The target is an Lrp/AsnC family transcriptional regulator from Tunicatimonas, possibly a single domain of it: MSIDSLNQKILKKLQQNARVPVSEISKEVGLSAPAIAERIRRMEESGLIRSYGVTVDYEKLGYAVQAFVTLRIYANQKEHLVHFLKQKAEVTACYAVTGREGYYIELRATNLKSLESIIMKLTEFGEPNTSIVLSRVI

The starting design is a 73-residue minibinder: DAELEARIARNRRIVNGQIEIVEKLLEEAEAEGGDDSPEAKLLRAILQFWKRLAAKFDAKMRRVRRRRREAAQ

Here is the predicted structure of the unmutated complex.
């Protein structure tokens, strides 16, 4: 951990609300608005702050189904899998994970029929095991 | 060929495992909240999803086995 305590406090405020007024940060960390702006600029320039985004309610956006897929990939299928995943808006993340050279894929699909199509295609690259989210517990 | 059949069979077994899990969850939801509960309705939709996938794998297996029989003639 090489980031100073004032930058940590600024980041915490930004992580809670990226649109937080600098005046609100100033009150909590005890720095002037210009000092905060300069610290944020430096964190952006250094790449500590990579981007700003939003979190969305995917159900309201029309993606009613959330699923997680563990894929045990067949030999020599990595490039085909990655190419397919990059083309699908439903794929929100894919991680290479430990074990039997598996992949962990996060999906947001419009409906179960759309999910079915994706899973059937994934069987060309390996053996997907899919868990459909019933509810968010936390 | 034989490797294709094995891959279909393994994927079909994975789907069957999901059907068993969802059937158990559905029984529990029906016992707790009744047949018309939102949880039971969701689980029925998910169960039908898995059953459709199972049917697709079964159809795929039949086609592969037919092709192999015809090639052996």

The target site combines a helical face, from L112 to T123, with strand residues, including E127, N129, T130 and I132, and the loop residues Y74 and L134. The binder's first helix lies mainly along Y74, E127 and N129, while its second covers the helical face and reaches T130, I132 and L134.

All structures and outcomes here are computed, and none has been confirmed by experiment. Each variant carries one mutation in the binder and is compared with the parent, the best design up to that point.

Is the interaction likely to be reinforced by R to S at position 7? No, it is likely undermined. Arginine on the first helix lies against the target's Y74. Serine hydrogen-bonds to that tyrosine instead, and the binder's N11 loses touch with target T123. A small polar group may be a poor substitute for a long side chain covering the ring.

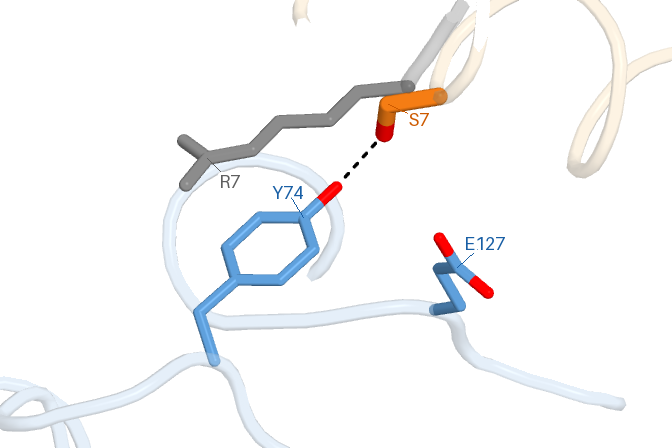
R to S at position 7 near target Y74 and E127, with the old side chain gray, the new one orange and target residues blue. Throughout, dashed lines are the polar contacts of just the one model drawn; the text goes by what most predictions agree on, which may be fewer bonds.

What does Q to N at position 18 do to complex formation? Complex formation is predicted to be favoured. Glutamine on the first helix hydrogen-bonds to the target's N129 and the backbone of T130. Asparagine keeps only the N129 bond, and the binder's F49 and L53 lose contact with target I119. These losses do not explain the gain, though the shorter amide may fit more comfortably. This variant becomes the parent.

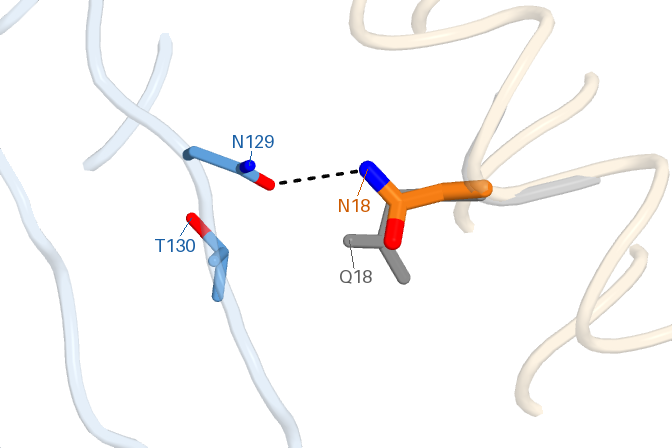
Q to N at position 18, with target N129 and T130.

What is the binding outcome of L to S at position 43? No meaningful shift is predicted. Leucine on the second helix touches the target's L134, and serine gives that up. The binder's N11 also loses its bond to target Y74, and its I14 leaves target E127. These contacts appear dispensable here, and the parent stays.

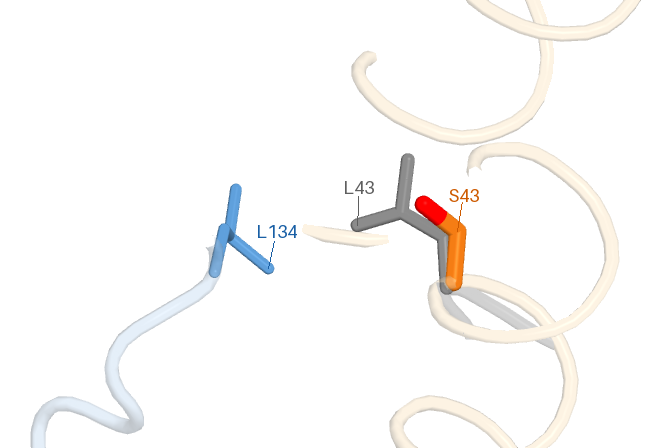
L to S at position 43, with target L134.

How does F to M at position 57 compare with the parent? It probably matches it. Phenylalanine on the second helix rests against the target's M120 and T123. Methionine keeps only M120, while the binder's N11 gains a hydrogen bond to the backbone of target G126. A flexible hydrophobic side chain seems to serve as well as the ring, but the mutation is not kept.

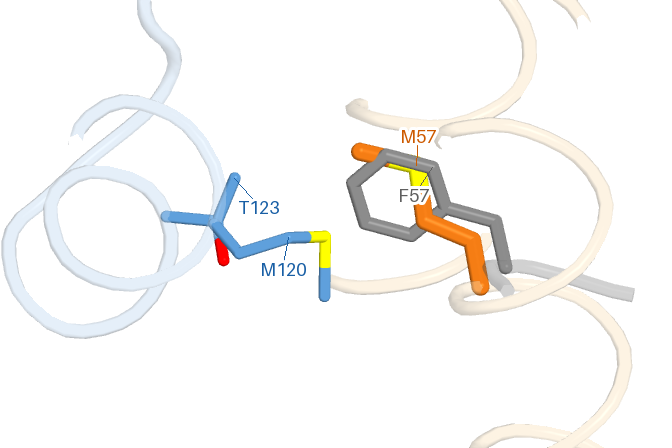
F to M at position 57, with target M120 and T123.

Does binding go down after F to E at position 49? Yes, it is predicted to go down. Phenylalanine on the second helix nestles among the target's L112, L115, E116 and I132. Glutamate retains only the packing with L112 and brings its negative charge close to E116. The binder's I46 and W50 pick up hydrophobic contacts, while its L53 loses target M120. Placing an acid in an oily patch, beside another acid, is the likely cost.

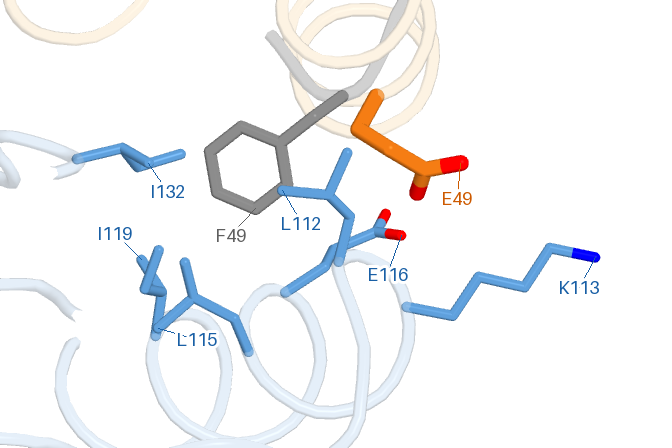
F to E at position 49, with target L112, K113, L115, E116, I119 and I132.

Is N to H at position 11 likely to strengthen the interaction? No, it is likely left as is. Like asparagine, histidine on the first helix hydrogen-bonds to the target's Y74 and touches T123 and E127, although the binder's I14 slips off E127. Either polar side chain appears to do the job, so the parent keeps asparagine.

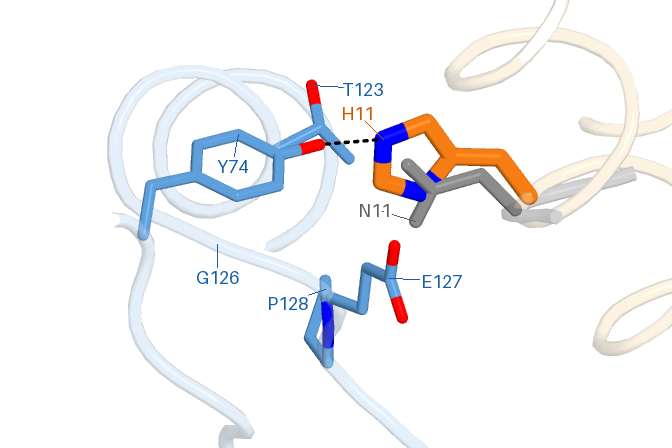
N to H at position 11, with target Y74, T123, G126, E127 and P128.

How does complex formation respond to N to Y at position 18? It is predicted to be strongly disfavoured. Tyrosine keeps the hydrogen bond to the target's N129, adds packing against it and bonds to the backbone of T130. However, the binder's N11 loses its contacts with target Y74, T123 and E127. The bulky ring may shift the first helix, which would fit with asparagine, the smallest residue tried here, doing best.

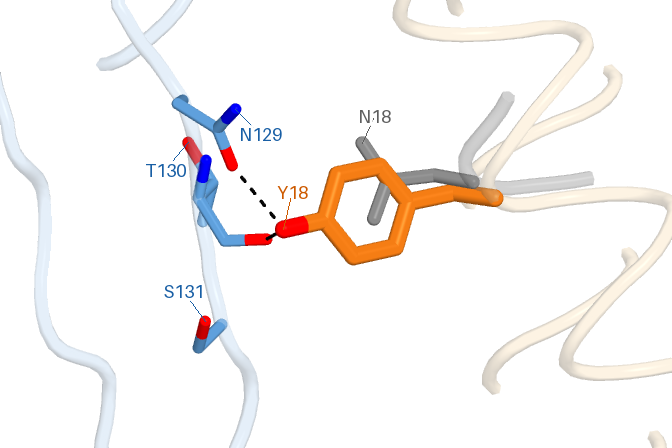
N to Y at position 18, with target N129, T130 and S131.

What happens to binding with I to Y at position 14? A reduction is predicted. Isoleucine on the first helix sits against the target's E127 and N129. Tyrosine keeps N129 and trades E127 for a hydrogen bond to the backbone of T130, and the binder's N11 again loses Y74, T123 and E127. This part of the helix seems to have little room for a large ring.

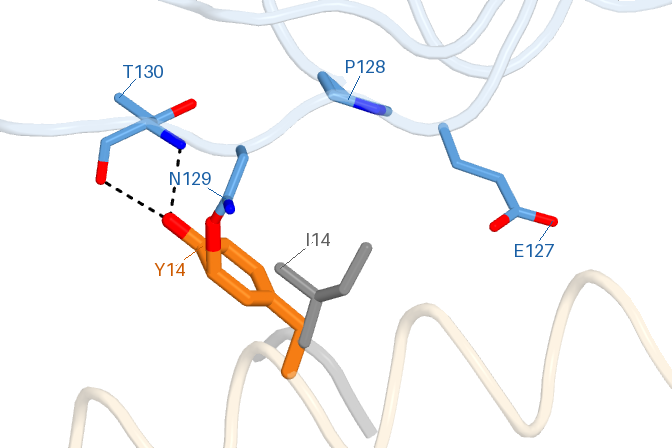
I to Y at position 14, with target E127, P128, N129 and T130.

How does K to G at position 56 measure up against the parent? It probably underperforms. Lysine on the second helix forms a salt bridge with the target's E116 and lies against M120, and glycine does neither. Lysine's charged tip and nonpolar stem plausibly suit this pair, although glycine may also hurt by loosening the helix.

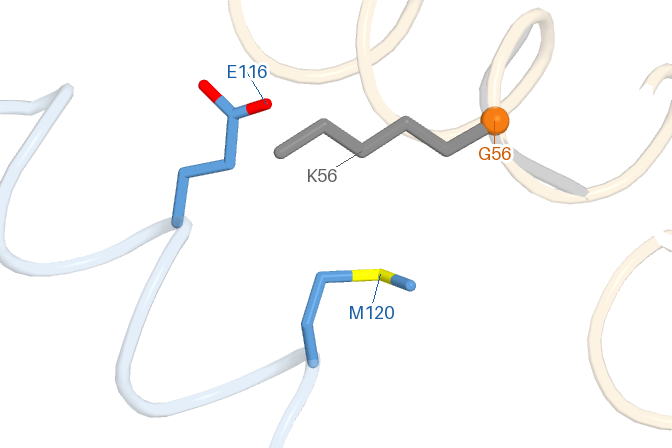
K to G at position 56, with target E116 and M120.

Does W to F at position 50 lower binding? No, binding is predicted to go up instead. Both rings lean on the target's T130 from the second helix. With phenylalanine, the binder's F49 also reaches T130 and its L53 regains target I119, while its I14 loses target E127. The smaller ring may let its neighbours settle closer to the target. This variant becomes the parent.

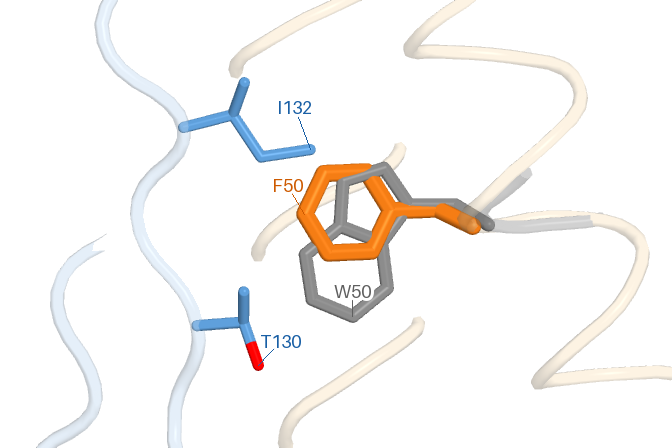
W to F at position 50, with target T130 and I132.

Is the interaction likely to be reinforced by L to Q at position 42? No, it is likely unchanged. Leucine on the second helix touches the target's L134. Glutamine preserves that contact and adds a hydrogen bond to the same residue's backbone, which may merely replace bonds to water. Leucine stays.

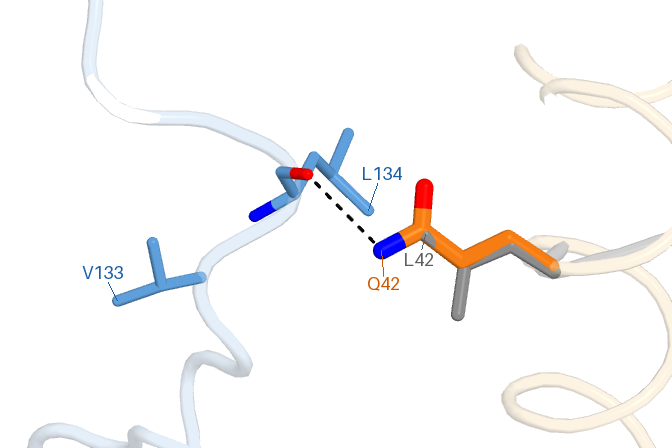
L to Q at position 42, with target V133 and L134.

What does R to K at position 65 mean for complex formation? It is predicted to be unaffected. Neither residue engages the target from this spot late in the second helix, and the positive charge is preserved. The parent stands.

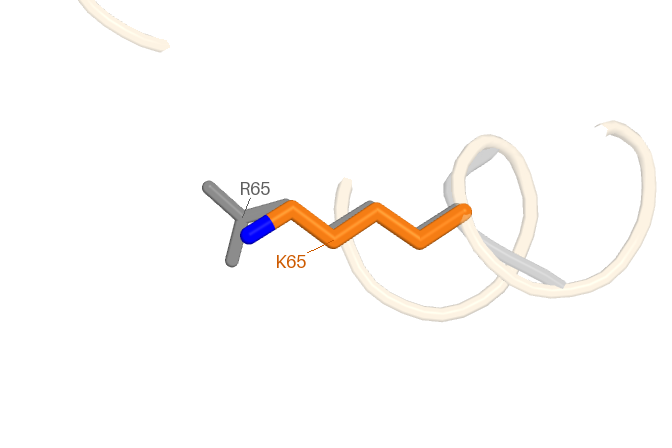
R to K at position 65, with no target residue close enough to draw.

What is the binding outcome of L to I at position 53? The prediction shows no meaningful shift. Both isomers meet the target's E116, I119 and M120 from the second helix, suggesting that this hydrophobic patch tolerates either branching pattern. Leucine is retained.

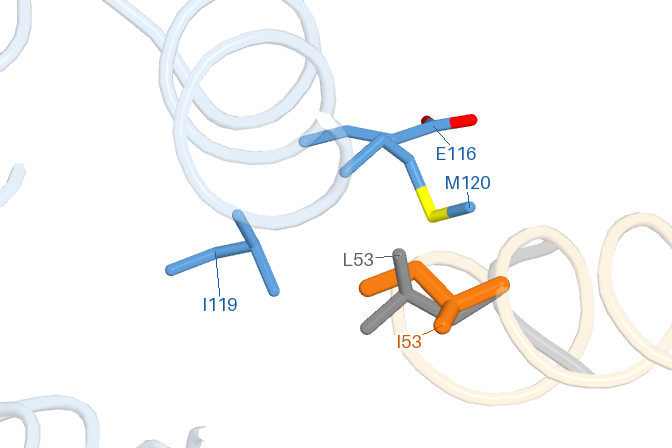
L to I at position 53, with target E116, I119 and M120.

How does E to L at position 39 fare against the parent? It probably performs about as well. Glutamate near the start of the second helix has no lasting contact with the target, and leucine only grazes the target's L134. That seems too little to matter, and the mutation is dropped.

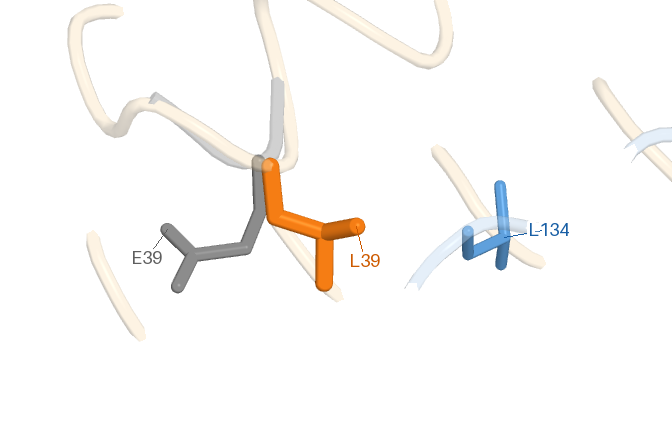
E to L at position 39, with target L134.

Does binding fall after E to Q at position 23? No, it is predicted to stay level. This position on the first helix is out of contact with the target in both designs, so removing its charge probably matters little. The parent is unchanged.

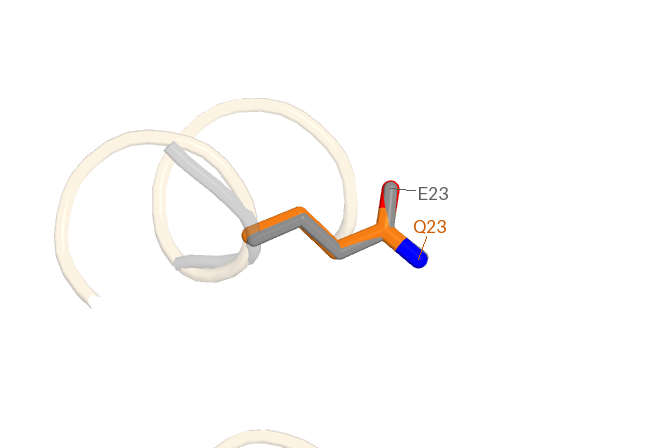
E to Q at position 23, with no target residue close enough to draw.

Is A to G at position 72 likely to strengthen the interaction? No, it likely leaves it as is. Neither residue reaches the target from the binder's far end, where extra flexibility presumably costs little. Alanine stays.

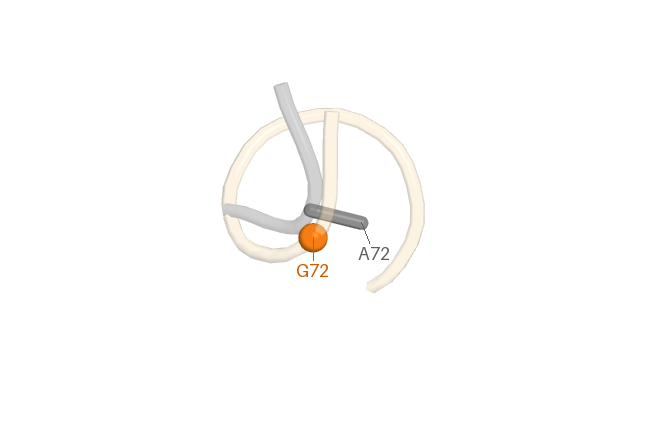
A to G at position 72, with no target residue close enough to draw.

The best design overall carries Q to N at position 18 and W to F at position 50. It is predicted to bind better than the starting design, with a confidently modelled interface.

Its sequence is: DAELEARIARNRRIVNGNIEIVEKLLEEAEAEGGDDSPEAKLLRAILQFFKRLAAKFDAKMRRVRRRRREAAQ

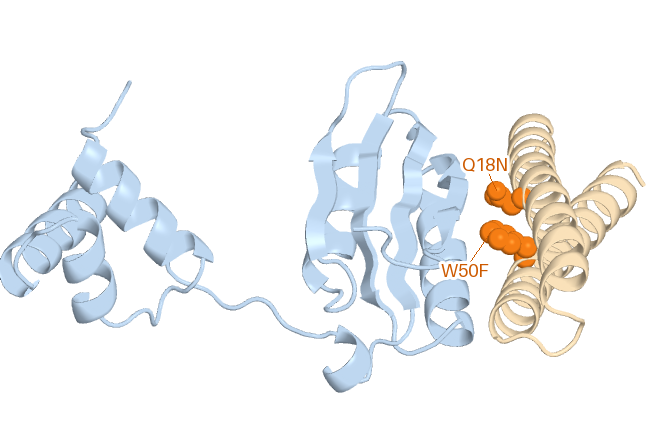
The whole final complex, with the target pale blue, the binder pale orange and the side chains that differ from the start as orange spheres.

For this target, the predictions favour a hydrophobic face on the binder's second helix. That means phenylalanine at 49 against target L112, L115 and I132, phenylalanine over tryptophan at 50 against T130, leucine or isoleucine at 53 against I119 and M120, and phenylalanine or methionine at 57 against M120. They also favour lysine at 56, pairing with target E116. The binder's R52 and R10 form modelled salt bridges with target E116 and E127, respectively, but neither is tested by mutation.

On the first helix, the predictions favour arginine at 7 against target Y74, asparagine or histidine at 11, and compact residues facing target N129: isoleucine at 14 and asparagine at 18. Binder positions 39, 42 and 43, near target L134, appear tolerant, as do 23, 65 and 72 outside the interface. The predictions weigh against an acid at 49, tyrosine at 14 or especially 18, and trimming away the long side chains at 7 and 56.